The target is the antitoxin HicB from Companilactobacillus.

Target sequence: MKNGILLYPVIISEYNDDGHYYVATSPNIPGMITQGTTLTDTAYWTEDAIATMINGSDYPETVDPSNWKLKDNDKLVYITVDMTRWIKKNTRTVKKTITVPEYISNLAKKNNINVSKVATDALKRALNIDDD

Starting minibinder sequence: SLKEEFKKAKNEEEFIKLVKKFYKKFYEAQKNGKQPEIDEEDVKALAKVGEEIVGHRQFERLLKRILKALQ

Computed backbone of the complex, before any changes:
Amino acid sequence: MKNGILLYPVIISEYNDDGHYYVATSPNIPGMITQGTTLTDTAYWTEDAIATMINGSDYPETVDPSNWKLKDNDKLVYITVDMTRWIKKNTRTVKKTITVPEYISNLAKKNNINVSKVATDALKRALNIDDD
Amino acid sequence: SLKEEFKKAKNEEEFIKLVKKFYKKFYEAQKNGKQPEIDEEDVKALAKVGEEIVGHRQFERLLKRILKALQ
């Protein structure tokens, strides 16, 4: 499971009408909206916003933004998205019921084996996932 | 415009109702074969009020949940 880092064009609009802030949107990621108080902060949160929107579906192709209409207060910003890193950081634990031979179960209990950790590590290896 | 309604929202429940109205306007325009003219003031208000009520980490998850429900 190796995907390179994804790259998406984003429109970051600057406003000063109710304090100083930025709003990020992208026609490449319909419905994605986020906000920040600096350009850097907004770009930082935009990666999380994109990852959230596309997680669980086929990742959109990068769209050529050449025909996007930008206002005077807009900047076109390319945002990198590392979905593998994002998924690792944002995953939750789920229960899975497994069947194992009784003698293995008894030995694991006797030796205080953390079955969930062992199973997780084995799955990561089978999926070629690096936990660094 | 939903700007003034967003400013009055005090909790997540009220905010969710307004986001649904916002996205429904978008889909209604598309249904009629029109490019939706998204009100910039609505987008700004949604972004600011949403961040204040829900915070960055939960904000986008909330938007995704609403978008998915409207399909």
């Amino acid at each position: 499971m190796k995907n390179g880092i994804l790259l998406y064009p984003v429109i970051i609009s600057e406003y000063n009408d109710d304090g100083h802030y930025y709003v990020a949107t992208s026609p490449n990621i319909p419905g994605m909206i986020t906000q920040g108080t600096t350009l850097t902060d907004t770009a930082y949160w935009t990666e999380d916003a994109i990852a959230t929107m596309i997680n669980g579906s086929d990742y959109p192709e990068t769209v050529d933004p050449s025909n996007w209409k930008l206002k005077d207060n807009d900047k076109l910003v390319y945002i990198t998205v590392d979905m593998t890193r994002w998924i690792k950081k944002n995953t939750r634990t789920v229960k899975k019921t497994i069947t194992v031979p009784e003698y293995i179960s008894n030995l694991a209990k006797k030796n205080n084996i953390n079955v969930s950790k062992v199973a997780t590590d084995a799955l990561k290896r089978a999926l070629n996932i690096d936990d660094d | 415009s939903l700007k003034e309604e967003f400013k009055k929202a005090k909790n997540e429940e009220e905010f969710i109702k307004l986001v649904k109205k916002f996205y429904k306007k978008f889909y209604e325009a598309q249904k009629n074969g029109k490019q939706p003219e998204i009100d910039e003031e609505d987008v700004k208000a949604l972004a600011k009020v949403g961040e204040e009520i829900v915070g960055h980490r939960q904000f986008e998850r909330l938007l995704k949940r609403i978008l998915k429900a409207l399909q």

All structures, and all verdicts on whether a substitution helps, harms or maintains binding, come from computation rather than measurement.

## Mutant 1: R57->E + F59->L

R57->E + F59->L, both in binder helix 4, is predicted to weaken binding relative to the starting design, which remains the reference. E57 still rests against target W45 and removes a like-charge pairing with target K89. L59 grazes target I33 but, unlike the phenylalanine, not T34. Binder K48 also shifts its packing from target Y21 to D18. The charge relief brings no net benefit, and neither substitution can be singled out.

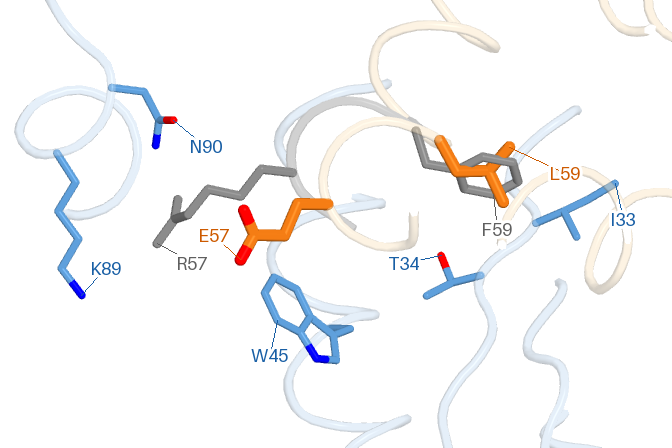
R57->E + F59->L near target I33, T34, W45 and K89, with old side chains gray, new ones orange and target residues blue. Here and below, any dashes link polar atoms that lie close in one sampled model; the text counts only contacts that most of the models share.

## Mutant 2: R61->N

With R61->N in helix 4, predicted binding is weaker. The arginine donates a hydrogen bond to target N90, whereas the shorter asparagine only brushes target T52. Binder F26 gains packing against target G31, but this apparently does not make up for the lost reach to N90.

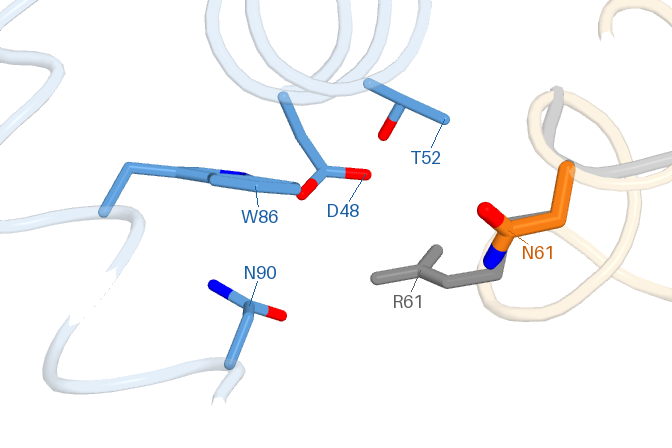
R61->N with target D48, T52, W86 and N90.

## Mutant 3: L63->Q

L63->Q in helix 4 is predicted to strengthen binding and becomes the reference. The leucine lies against target M53; the glutamine instead hydrogen-bonds to the backbone of target I33, probably satisfying an exposed polar group in that loop. Elsewhere, binder E51 gains a hydrogen bond to target Q35, and binder R57 forms a salt bridge with target D48 and takes over the bond to N90 from R61.

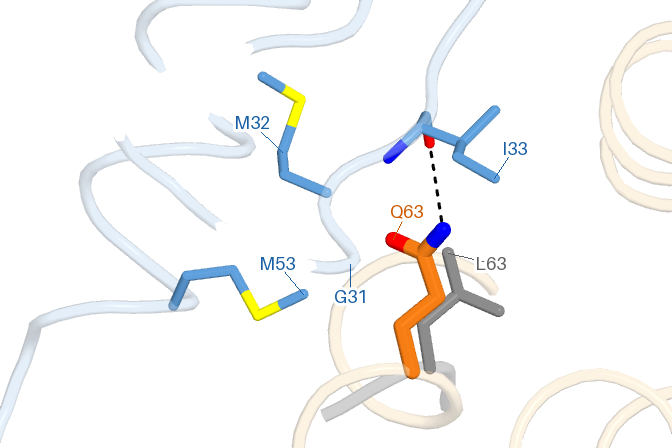
L63->Q with target G31, M32, I33 and M53.

## Mutant 4: A47->W

A47->W in helix 3 is predicted to weaken binding severely, and the complex can no longer be modelled reliably. The alanine's methyl group sits against V23 and Q35 on the target's strands. Such a close approach probably leaves no room for an indole ring.

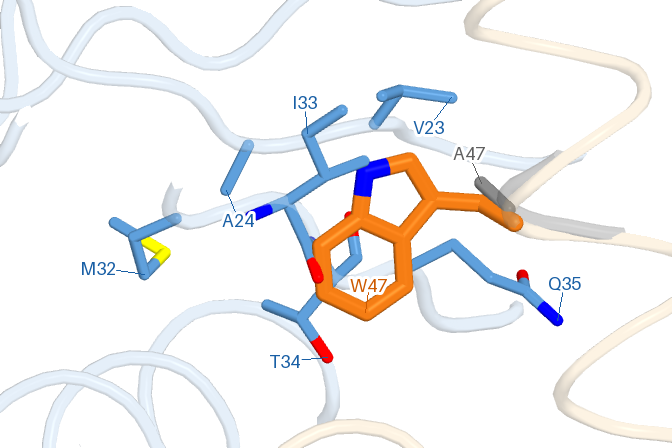
A47->W overlaid on the reference pose, with target V23, I33, T34 and Q35.

## Mutant 5: L46->K

For L46->K, also in helix 3, predicted binding is much weaker, with no dependable placement of the binder. In the reference, L46 only skims target I33, too little contact to explain the loss. The lysine may bury a charge in a nonpolar region or disturb the binder's own helix packing.

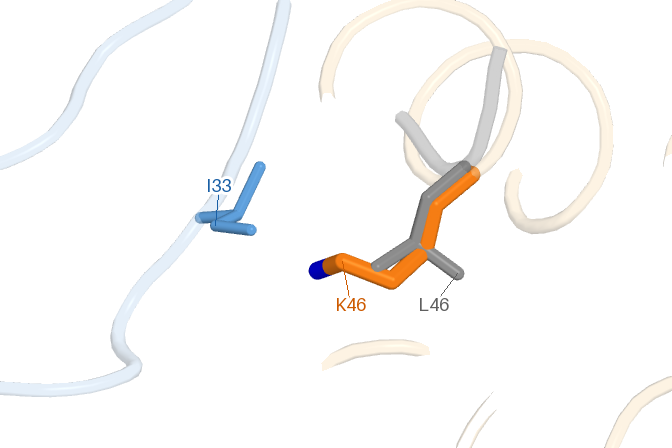
L46->K overlaid on the reference pose, beside target I33.

## Mutant 6: H56->E + E60->R

The helix 4 pair H56->E + E60->R is predicted to weaken binding greatly, leaving the docking uncertain. In the reference, H56 hydrogen-bonds to the backbone of target Q35 and leans on W45. E60 lies along target D48, A49 and T52, bonding to T52 and the A49 backbone. Arginine might seem a better neighbour for acidic D48, but any such benefit cannot be separated from its extra length or the loss of H56.

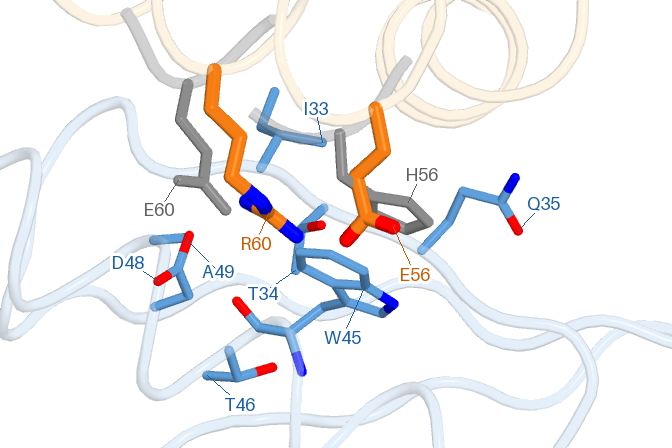
H56->E + E60->R overlaid on the reference pose, with target Q35, W45, D48 and A49.

## Mutant 7: K64->S

K64->S in helix 4 gives weaker predicted binding. The lysine hydrogen-bonds to the backbone of target T52 and N55, where a helix ends, and its chain lies against T52 and M53. Serine keeps the packing and the T52 bond but seems too short to reach N55. Binder K68 picks up the N55 bond and Q63 gains contact with target M32, without fully compensating.

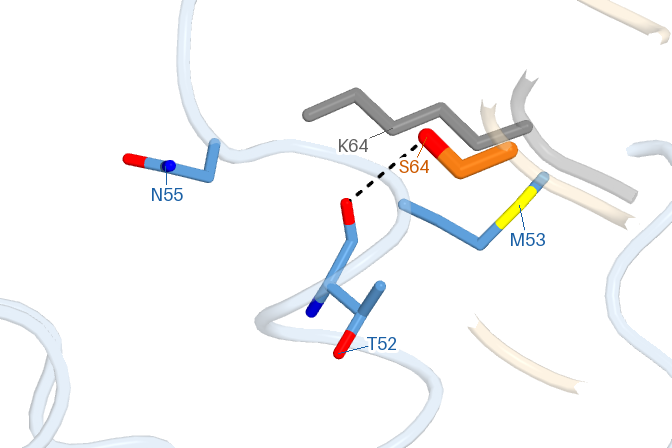
K64->S with target T52, M53 and N55.

## Mutant 8: Y23->W

Y23->W in helix 2 is predicted to weaken binding sharply, and no trustworthy arrangement of the complex emerges. The tyrosine rests on target G31 and hydrogen-bonds to its backbone. Tryptophan is wider and carries its donor in a different place, so it probably cannot reproduce that fit.

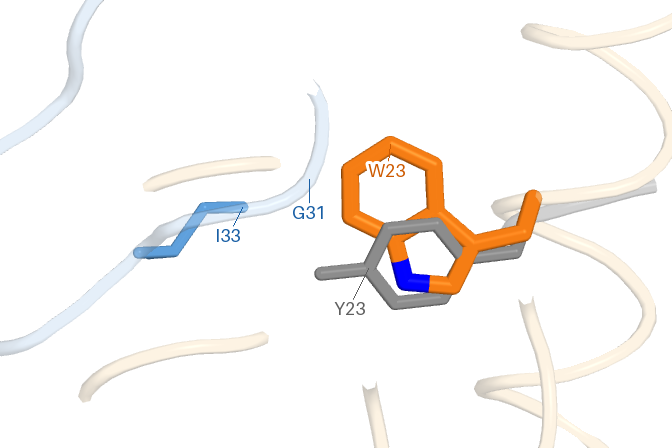
Y23->W with target G31 and I33.

## Mutant 9: K64->Y

Predicted binding with K64->Y is far weaker. The ring still covers target T52 and M53, but the backbone hydrogen bonds to T52 and N55 disappear. Since serine keeps the T52 bond and fares less badly, polar contact at this helix end appears to matter more than bulk.

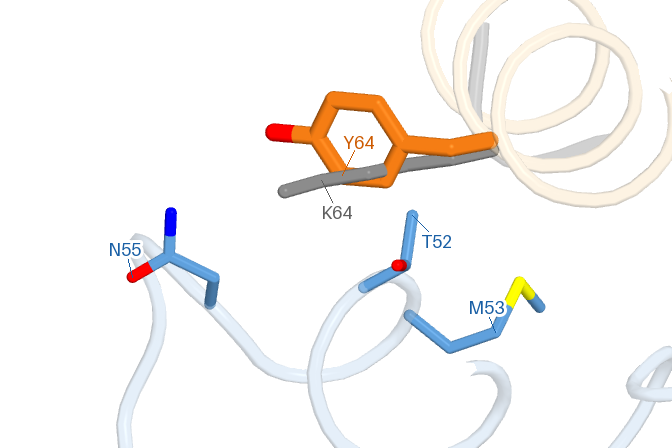
K64->Y with target T52, M53 and N55.

## Mutant 10: E51->I + F59->E

E51->I + F59->E, in helices 3 and 4 respectively, is predicted to weaken binding drastically, and the binder's position becomes unreliable. Isoleucine cannot make the hydrogen bond that E51 forms with target Q35. Glutamate replaces a ring at the edge of target I33, potentially putting a charge in nonpolar surroundings. Either change could be responsible.

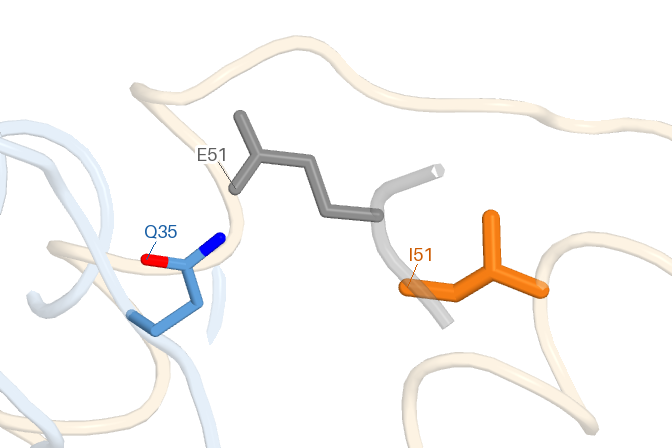
E51->I overlaid on the reference pose, beside target Q35.

## Mutant 11: Q58->G

Q58->G in helix 4 is predicted to strengthen binding and is carried forward in the reference. Neither side chain arrangement makes lasting contact with the target, so the effect is presumably indirect. Binder F59 now settles against target I33 and Q63 gains a hydrogen bond to the target G31 backbone, while binder E51 loses its bond to Q35. Glycine may allow a small adjustment of the helix.

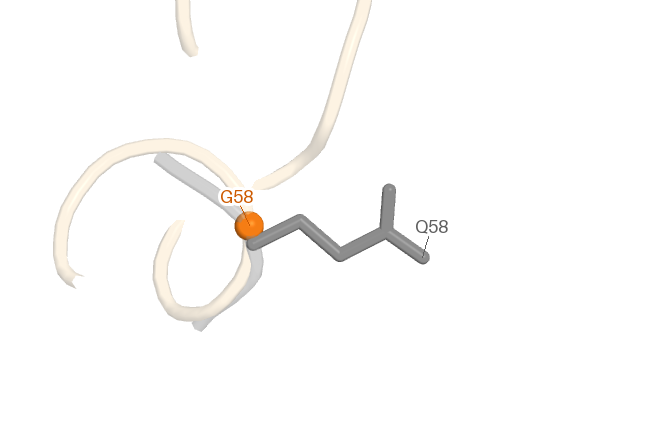
Q58->G, with no target residue close enough to be drawn.

## Mutant 12: K64->M

With K64->M, predicted binding is much weaker. Methionine resembles lysine in length and flexibility but lacks the charged amino group. It forms no hydrogen bond to target T52 or N55 and retains only marginal contact with T52 and M53. Together with the serine and tyrosine mutants, this suggests that the lysine's tip anchors the side chain on backbone carbonyls.

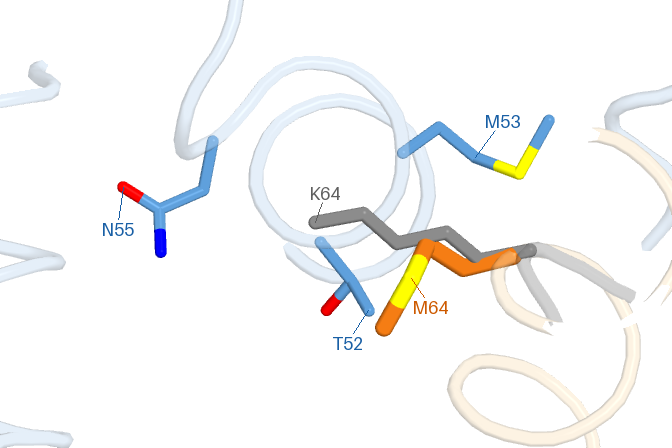
K64->M with target T52, M53 and N55.

## Mutant 13: H56->W + F59->M

H56->W + F59->M is predicted to weaken binding strongly, and yields no credible model of the complex. The pair replaces the histidine that spans target W45 and the Q35 backbone, and the phenylalanine now seated on target I33. Tryptophan may be too large for the first site, or methionine a poor match for the second.

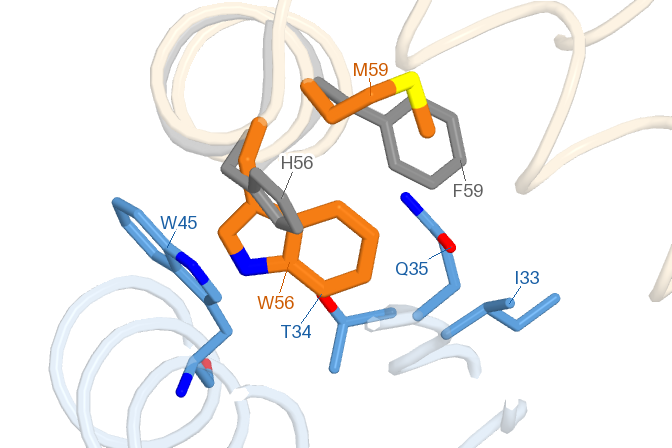
H56->W + F59->M overlaid on the reference pose, with target I33, T34, Q35 and W45.

## Mutant 14: F59->Y + E60->Y

For F59->Y + E60->Y, predicted binding is far weaker. Y59 exchanges packing against target I33 for a hydrogen bond to its backbone. Y60 covers target T34, D48, A49 and T52, bonding to T34 and the W45 backbone instead of A49 and T52. Binder E51 regains its bond to target Q35, while K64 loses packing against T52. These contacts do not explain so large a loss, though the added bulk may strain the fit.

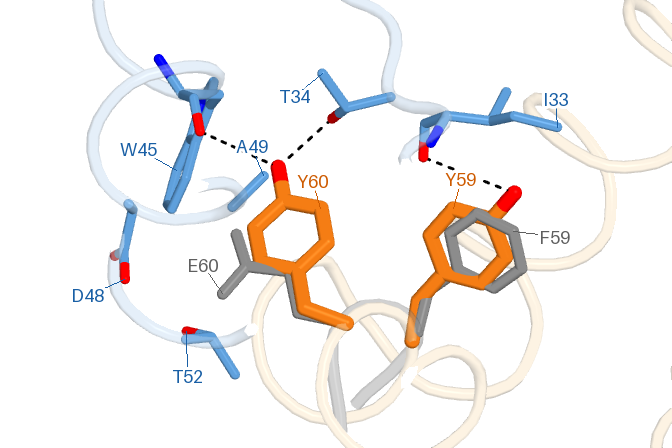
F59->Y + E60->Y with target I33, T34, W45, D48, A49 and T52.

## Mutant 15: E60->M

E60->M is predicted to weaken binding. Methionine removes the like-charge pairing with target D48 and nestles against A49, T52 and M53, but gives up the glutamate's hydrogen bonds. Binder H56 switches its bond from the target Q35 backbone to T34, Q63 replaces F59 against target I33, and Q63 loses its bond to G31. Removing the negative charge alone thus seems insufficient.

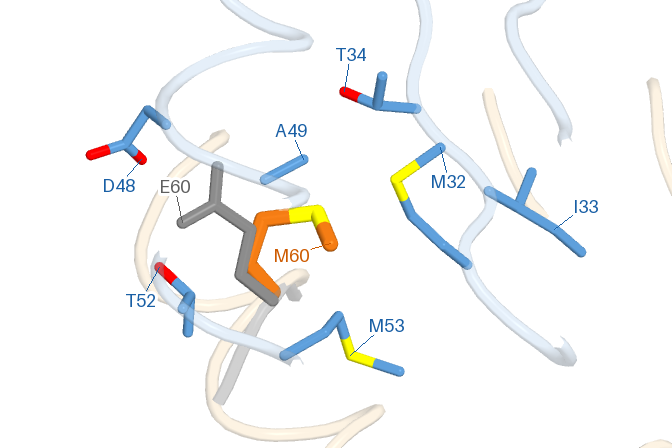
E60->M with target T34, D48, A49, T52 and M53.

## Mutant 16: D39->T + E60->H

With D39->T + E60->H, predicted binding is stronger, and both substitutions enter the reference. Binder position 39 lies in a loop and makes no persistent target contact before or after. H60 hydrogen-bonds to target T34 and D48 and fits against T34, W45, D48, A49 and T52, turning a likely repulsion from D48 into a polar partnership. Binder Q63 gains packing against target I33 and loses its G31 bond. The compact, polar histidine is the plausible source of the gain, but it is not tested alone.

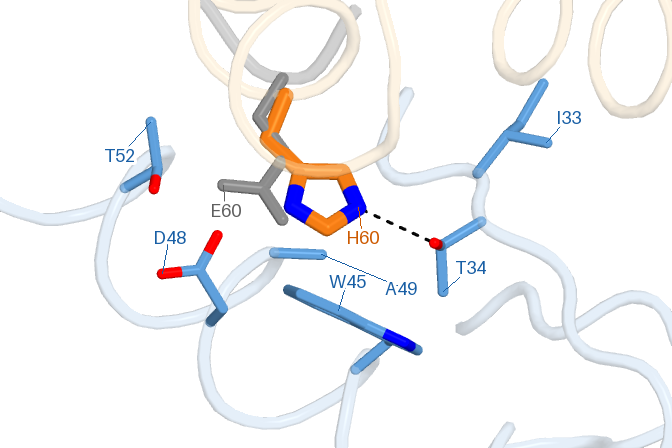
E60->H with target T34, W45, D48, A49 and T52.

## Mutant 17: Y23->F

Y23->F gives weaker predicted binding. The ring still lies on target G31, but without the hydroxyl the backbone hydrogen bond is gone. The loss is milder than with tryptophan, suggesting that both the ring's size and its hydroxyl contribute.

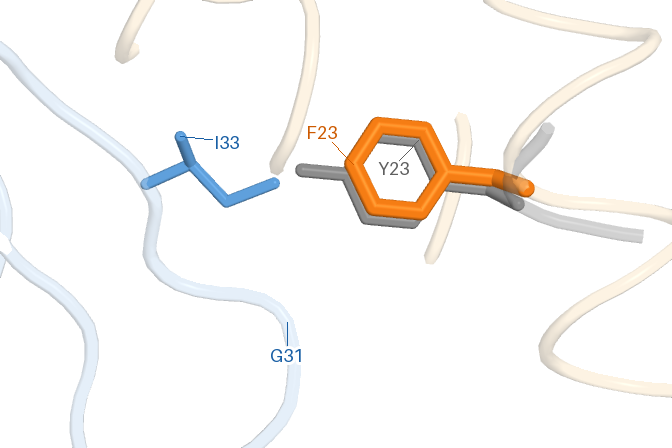
Y23->F with target G31 and I33.

## Mutant 18: F26->L + Q30->A

F26->L + Q30->A in helix 2 is predicted to strengthen binding, and both are retained. In the reference, F26 lies against target P30 and G31, and binder Q30 lightly contacts P30. Neither smaller replacement touches the target consistently, and binder Q63 loses its packing against target I33. The contacts do not account for the gain; reduced crowding or alanine's helix preference may contribute.

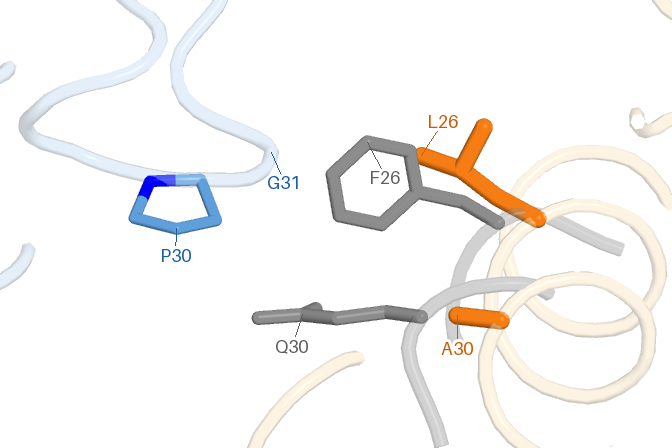
F26->L + Q30->A with target P30 and G31.

## Overall design and target preferences

Mutant 18 is the best design overall, combining F26->L + Q30->A + D39->T + Q58->G + E60->H + L63->Q. Its complex is modelled with confidence, and its predicted binding is much stronger than that of the starting design.

Final sequence: SLKEEFKKAKNEEEFIKLVKKFYKKLYEAAKNGKQPEITEEDVKALAKVGEEIVGHRGFHRLQKRILKALQ

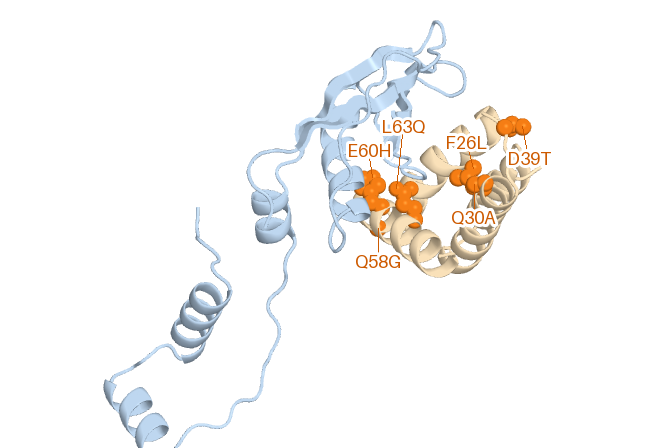
The final complex, with the target pale blue, the binder pale orange and side chains that differ from the start as orange spheres.

The predictions favor a binder that surrounds target I33 with nonpolar side chains and offers hydrogen bonds to exposed backbone nearby. Binder F22, V43 and F59 cover I33, while L67 meets target G31 and M53. Tyrosine is preferred at binder position 23 for the G31 backbone, glutamine at 63 for the I33 backbone, and lysine at 64 for the T52 and N55 backbone.

Along the target helix bearing W45 and D48, the favored binder side chains are polar: H56 reaching to Q35, R57 pairing with D48 and N90, and H60 bridging T34 and D48. Binder helix 3 approaches the target's strands with a small alanine at 47. Its E40, K44 and K48 form salt bridges with target K71, D17 and D18, respectively, although these pairings are untested.

The predictions disfavor bulk at binder position 47, lysine at 46, tryptophan at 23, and loss of hydrogen bonding at 23, 60 or 64. Replacing H56 or F59 is also unfavorable, though the evidence comes only from paired substitutions. Smaller residues at 26, 30 and 58 are favored despite making no steady contact, so added contact alone is a poor guide to predicted binding.